Q: The target is a DNA-binding MarR family transcriptional regulator from Actinomycetota.

Target sequence: MPASDQPTPPPPCGTEIPRLGYLLKHAALHYMRLTAAELEPLGIGPQQWAALNCLDEQAGLSQREVAELLGVDRTTMVALIDHLQKQGWVERHPRPDDRRKNDVRLTAEGRDVLRRGADVIDDCERRFLAALPDPGADQFKRALQAVIDAG

Starting minibinder sequence: MSLEELIDKLEEDDKKNVKGMLEIGKKFEEHDFTLKELKKMAKEYNRNLRAIAKKVVKGDELVEEVFVQIMNKNFLFFFFVFFLKQ

Predicted complex (target, then binder):
Amino acid sequence: MPASDQPTPPPPCGTEIPRLGYLLKHAALHYMRLTAAELEPLGIGPQQWAALNCLDEQAGLSQREVAELLGVDRTTMVALIDHLQKQGWVERHPRPDDRRKNDVRLTAEGRDVLRRGADVIDDCERRFLAALPDPGADQFKRALQAVIDAG
Amino acid sequence: MSLEELIDKLEEDDKKNVKGMLEIGKKFEEHDFTLKELKKMAKEYNRNLRAIAKKVVKGDELVEEVFVQIMNKNFLFFFFVFFLKQ
């Protein structure tokens, strides 16, 4: 008879095993802290980098559309874009024929910091997953994707 | 300057909004919450953030330094807030 005769372990008294939600949240916090720390020498934070990435990938996105992708309201997005412009990473190019599609574009310096940040983030991912030797890192990412897809 | 030092220099309304956002970010990191609780936290957080962002748009450089640091510090909470709106 398979496993039905195995003793059931007693209920743990004072269990220390975290639930999955705790594990996922803390893994995400660890990843974000690592990326923030490694981006710091470039003078850019993770939110700023994400905004540059969105702007680079999609010519013609309005500021409202970028705000929706980043989960911030319109005023917050304007403040973020103002800051990125002060840093010399973006420029505004108003569209005279369609005001619903403001053209915010990366400068050459903005594309450079985006590219260097991407290299940092790629390295952070490798370091974050370093405890999972091949093929464990690929298996971990695929498992996360499968869970996400099942939702 | 440290974020704490910058906060101490803010006007009282700005200081209250910023401290409220930091408290929400800390609670998010330290505790589990229901979806209803997270939506309420997100609404309060975004109201405070919008108030700060208005000062940044008007050119307040002290508030801008705080704004940038808070946005980066609470980045994961921002993602959760965004997905809660889906």

A: Every structure and effect on binding here is a prediction, presumably a reasonable guess, rather than a measurement.

Q: What does V57R/E64A/F78L do to the binder?

A: It is expected to reduce affinity, so the starting design remains the running best. The mutations put a charge where V57 touches target V78 and A79, remove the carboxylate that pairs with target H83 and K86, and shrink the side chain against target V72. The variant cannot be placed reliably, so its new contacts are unknown.

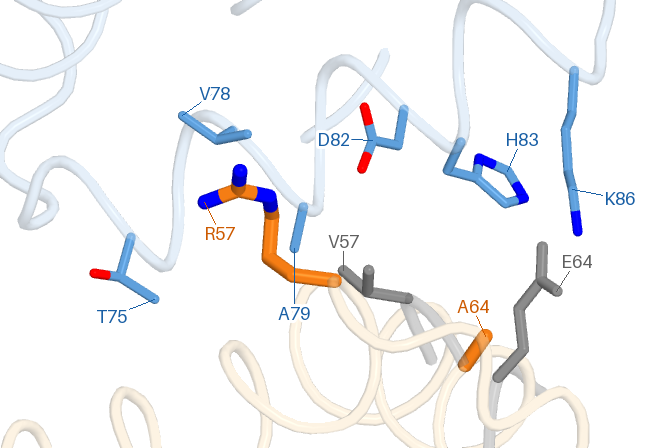
V57R/E64A is shown near target V78, A79, H83 and K86, with old side chains gray, new ones orange and target residues blue. Dashes in these pictures mark polar contacts in a single prediction; a bond that most other predictions lack is treated as absent in the text.

Q: And E29A/A53L/N72V/F82W?

A: This variant is predicted to destabilize the complex greatly, and its binding position is uncertain. Alanine cannot keep E29's salt bridge to target R33, nor valine N72's side-chain hydrogen bonding around target Q47 and Q48. The other mutations add bulk, A53L beside target T75 and T76, and F82W beside target L69 to G71.

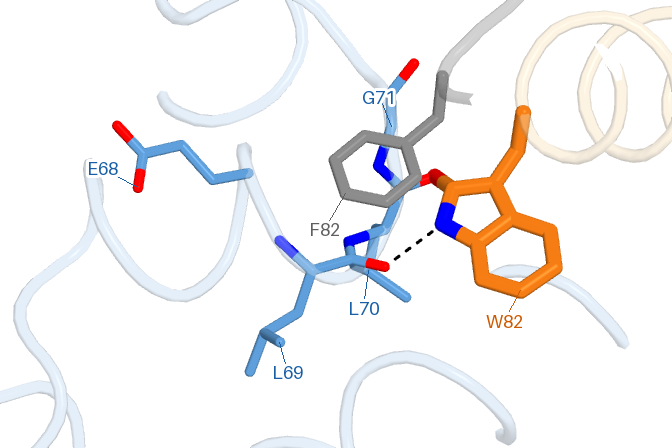
F82W appears beside target E68, L69, L70 and G71.

Q: How does V57I/V68I/M71Q/F82P fare?

A: It is computed to be favorable and becomes the running best. Both isoleucines keep the valines' partners, target V78 and A79 for I57 and target H83 for I68, perhaps filling the space better. Q71 only grazes target Q47 and T76, where methionine packed, and P82 has no stable contact. Binder N72 also loses its hydrogen bond to target Q48, so the contacts do not readily explain the gain.

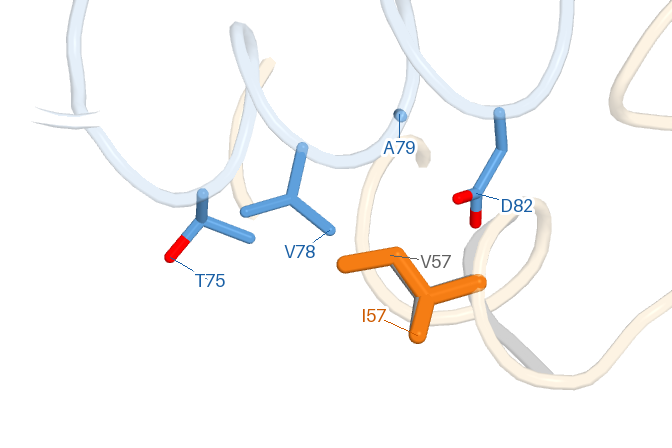
V57I is drawn with target T75, V78, A79 and D82.

Q: What about adding H31E/F78N/V81K?

A: That is expected to enhance affinity, and all three carry forward. In helix 4, K81 hydrogen-bonds to the backbone of target G71, where valine had no lasting contact, while N78 keeps target Q47 but leaves V72. In the loop, E31 gives up target Q6 and P7 but retains the backbone hydrogen bond to target K25. Binder N72 regains its bond to target Q48. The added hydrogen bonds may help, though no mutation is isolated.

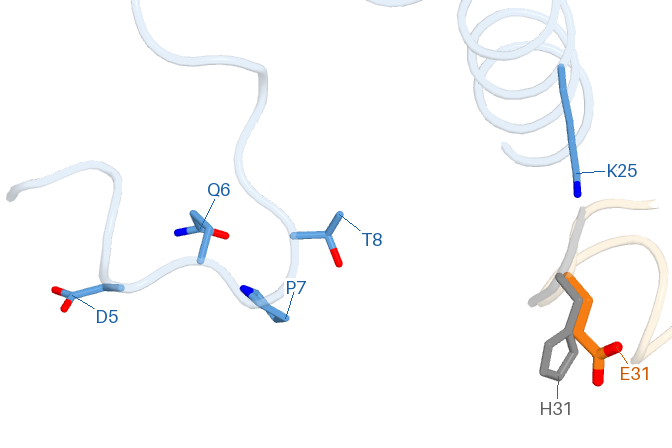
H31E is shown with target Q6, P7 and K25.

Q: What happens with E31L/D32E?

A: The pair is computed to be highly unfavorable. L31 preserves the backbone bond to target K25, but E32 loses the salt bridge D32 made to that lysine. Since the charge at 32 is unchanged, side-chain length may matter, although losing the acid at 31 could also contribute.

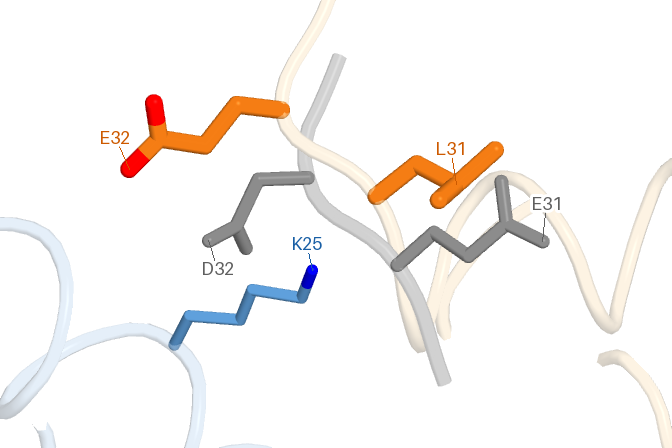
E31L/D32E appears next to target K25.

Q: And E29M/L49A/L76P/F79I?

A: It is predicted to destabilize the complex severely, and the binder shifts. M29 loses the salt bridge to target R33, A49 scarcely reaches target T76, and P76 leaves target L29, while I79 still meets target M32. Proline may also distort helix 4.

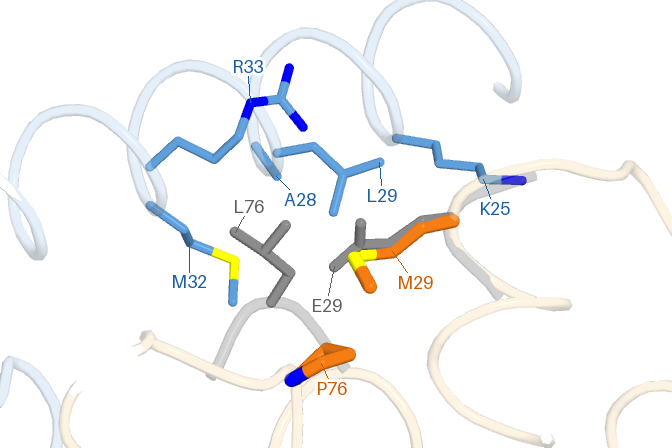
E29M/L76P is drawn near target L29, M32 and R33.

Q: How about E31D/R50Y/N72Q?

A: These mutations are expected to reduce affinity sharply. D31 gains a salt bridge to target K25 and a hydrogen bond to target H26, but Y50 loses arginine's salt bridge to target D73. The longer Q72 rests against target I44 and G45, without asparagine's hydrogen bonds to target Q47 and Q48. The losses apparently outweigh the gains.

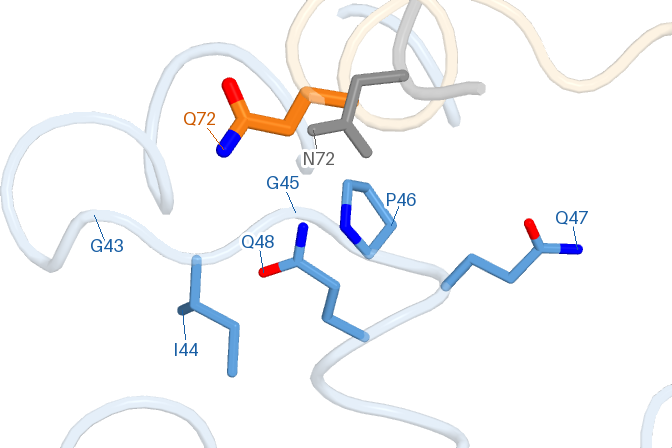
N72Q is shown among target I44, G45, P46, Q47 and Q48.

Q: What does N46D/F79L do?

A: It is predicted to stabilize the complex and becomes the running best. L79 lies against target L70, whereas phenylalanine met target M32. In helix 3, D46 loses asparagine's hydrogen bond to the backbone of target G71 and finds no regular partner. The two leucines may fit together well, or the added negative charge may help, but the effects cannot be separated.

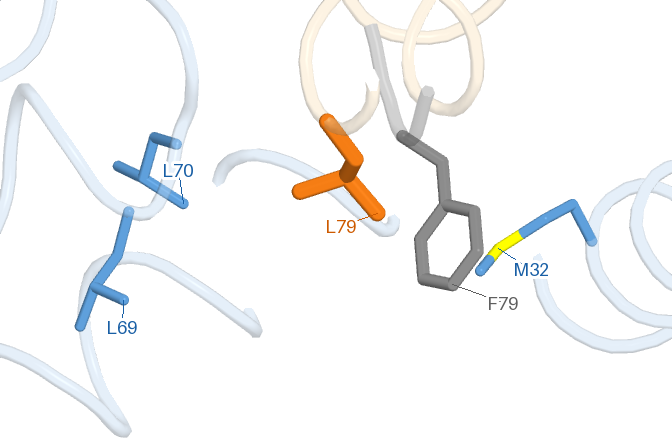
F79L appears with target M32, L69 and L70.

Q: What comes of E29W/N72Q/F75L?

A: It is computed to be very unfavorable, with no dependable bound arrangement. It removes the acid facing target R33, lengthens the amide bonded to target Q47 and Q48, and replaces the ring nestled among target M32, P46, Q47, A50 and L70. Any of these could be responsible.

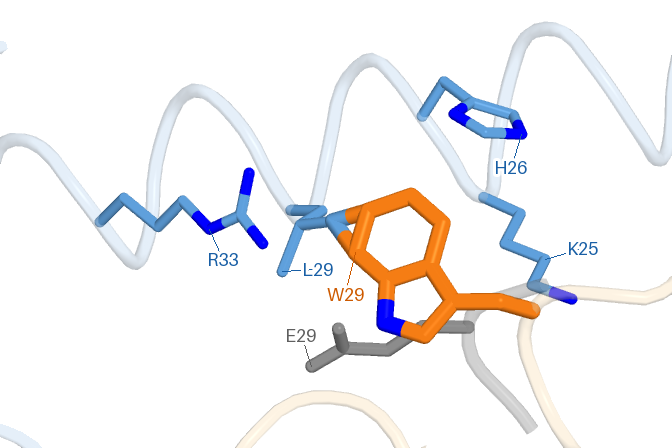
E29W is drawn beside target K25, H26, L29 and R33.

Q: And F28V/E30D/E31I/V56I?

A: This set is expected to reduce affinity greatly, and its contacts are too uncertain to read. In the running best, F28 and E31 hold target K25 through their backbones, F28 also leans on it, E30 brushes it, and V56 touches target A79. Beta-branched residues at 28 and 31 might disturb the turn around that lysine.

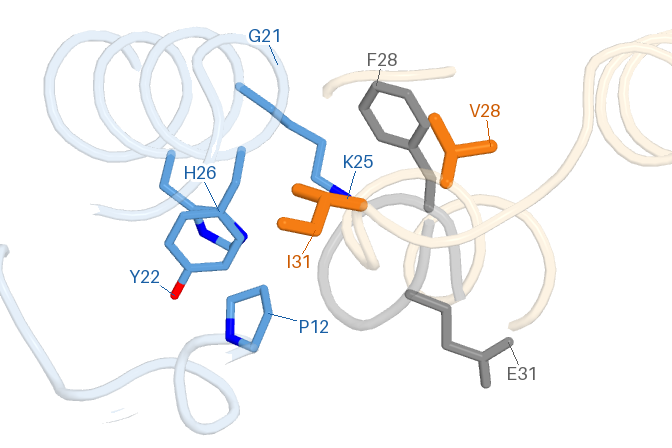
E31I/F28V is overlaid on the earlier design's pose, near target Y22, K25 and H26.

Q: How does E30W/L49V/L76M/L79I compare?

A: It is predicted to destabilize the complex strongly, leaving no trustworthy placement. Three binder leucines change: L49 against target T76, L76 against target A28 and L29, and L79 against target L70. Their replacements remain hydrophobic, so shape may matter, unless the bulky W30 is to blame.

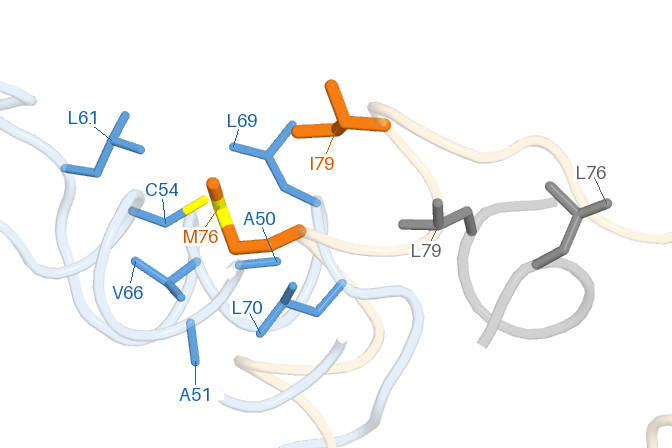
L76M/L79I is superimposed on the earlier design's pose, with target A50, V66, L69 and L70.

Q: What about Q71T/F75S?

A: The pair is computed to be strongly unfavorable. Of the phenylalanine's partners, S75 keeps only target P46, and T71 hardly reaches target Q47, where glutamine rested. Binder L79 also loses target L70. A small polar serine probably leaves this largely hydrophobic pocket unfilled.

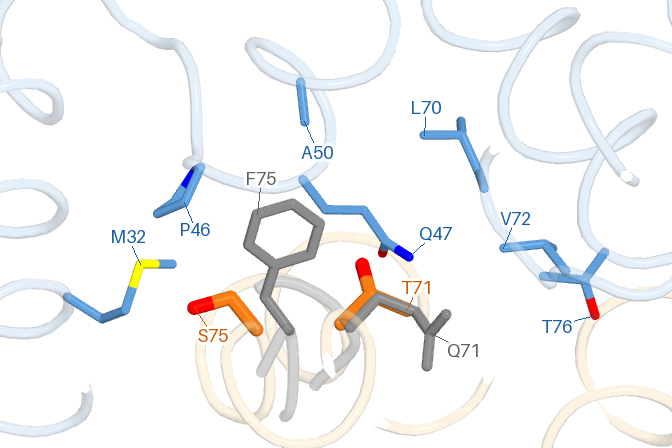
F75S/Q71T is shown among target M32, P46, Q47, A50 and L70.

Q: And E30L/L49Y/E64Q/F67L?

A: This variant is expected to reduce affinity by a wide margin and cannot be positioned with confidence. Binder L49 and F67 both cover target T76, so enlarging one and shrinking the other may spoil their fit. Q64 lacks the charge for a salt bridge to target K86, and L30 removes an acid near target K25.

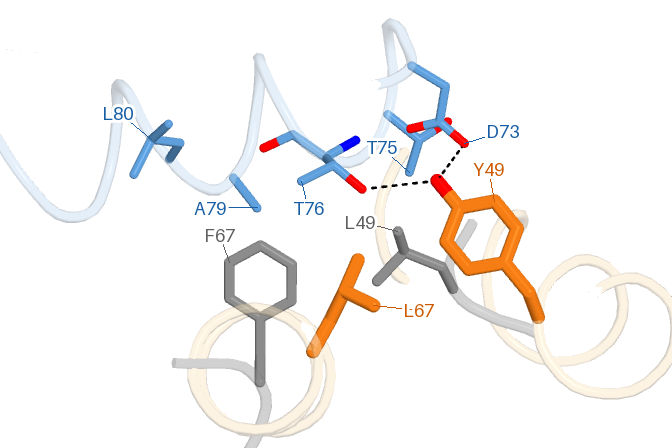
L49Y/F67L appears near target T75, T76, A79 and L80.

Q: What is the effect of E29A/F67D?

A: It is predicted to destabilize the complex greatly. No reliable geometry emerges, but alanine cannot pair with target R33, and aspartate puts a charge where F67 covered target T76 and A79. Burying that charge would probably be costly.

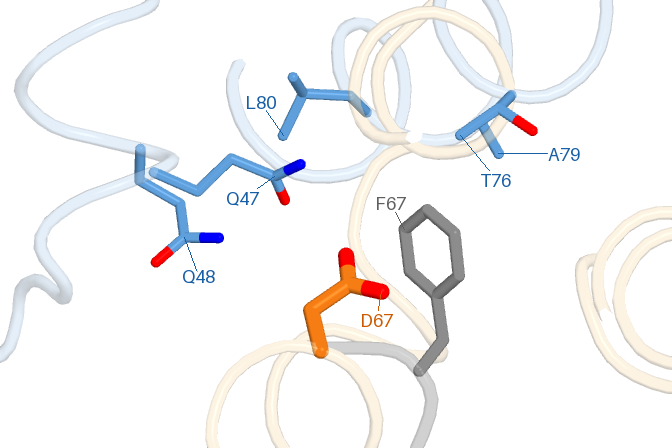
F67D is laid onto the earlier design's pose, beside target T76, A79 and L80.

Q: How does I57T/E64G/F75M/L79F turn out?

A: It is computed to be highly unfavorable, and the binder moves. T57 only skims target T75 and V78, G64 loses target H83 and K86, M75 keeps just target P46 and Q47, and F79 loses target L70. Binder R50's salt bridge to target D73 also disappears, suggesting that weakening several anchors unsettles others.

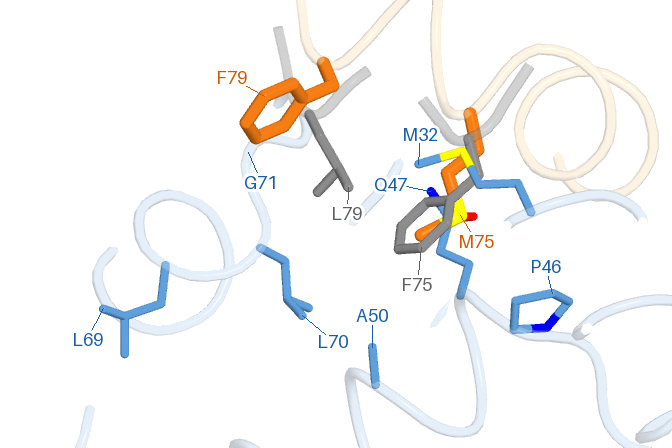
F75M/L79F is drawn with target M32, P46, Q47, A50 and L70.

Q: What about R50H/I68L/L79Y/K81Y?

A: It is expected to reduce affinity steeply. H50 makes a hydrogen bond to target D73 in place of a salt bridge, L68 keeps target H83 but loses Q48, and Y79 turns from target L70 to M32. Y81 lacks lysine's bond to target G71. Even the unchanged binder N72 loses its hydrogen bonds, so a weakened polar network is a plausible cause.

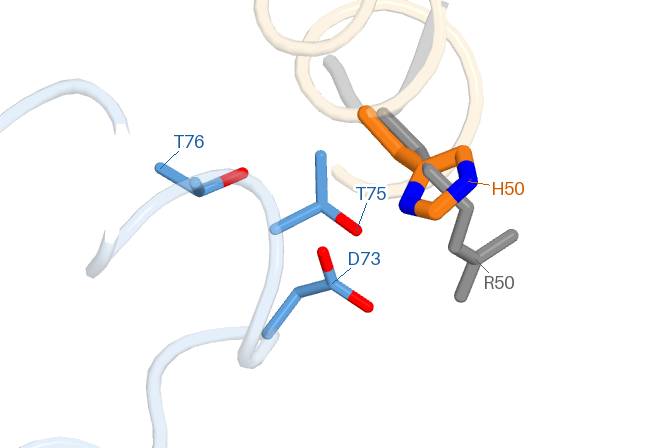
R50H is shown beside target D73, T75 and T76.

Q: Which design is best overall?

A: The one carrying H31E/N46D/V57I/V68I/M71Q/F78N/F79L/V81K/F82P. Together these mutations are expected to enhance affinity greatly over the start, and the interface is predicted with confidence.

Its sequence is: MSLEELIDKLEEDDKKNVKGMLEIGKKFEEEDFTLKELKKMAKEYDRNLRAIAKKVIKGDELVEEVFIQIQNKNFLFNLFKPFLKQ

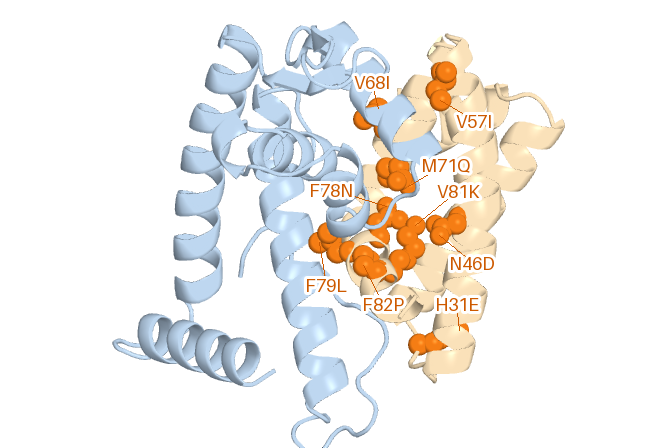
The whole final complex shows the target in pale blue and the binder in pale orange, with side chains that differ from the start as orange spheres.

Q: What does this target want from a binder?

A: The predictions favor a closely fitted hydrophobic face. On binder helix 4, that means aromatic F75 in the pocket formed by target M32, P46, Q47, A50 and L70, and F67 over target T76 and A79. Leucines at 76 and 79 suit target L29 and L70 respectively, and I68 suits target Q48 and H83. On helix 3, the aliphatic L49, A53, V56 and I57 cover the target's surface from T75 to A79.

Around that face, they favor polar side chains of matching charge and reach: E29 for target R33, D32 for target K25, R50 for target D73, and E64 for target H83 and K86. The short amide of N72 suits target Q47 and Q48, while the long K81 reaches the backbone of target G71.

They disfavor smaller or polar replacements for binder F67 and F75, lost salt bridges, longer side chains at 32 and 72, and proline at 76. Because every variant combines mutations, these preferences are inferences from groups of changes.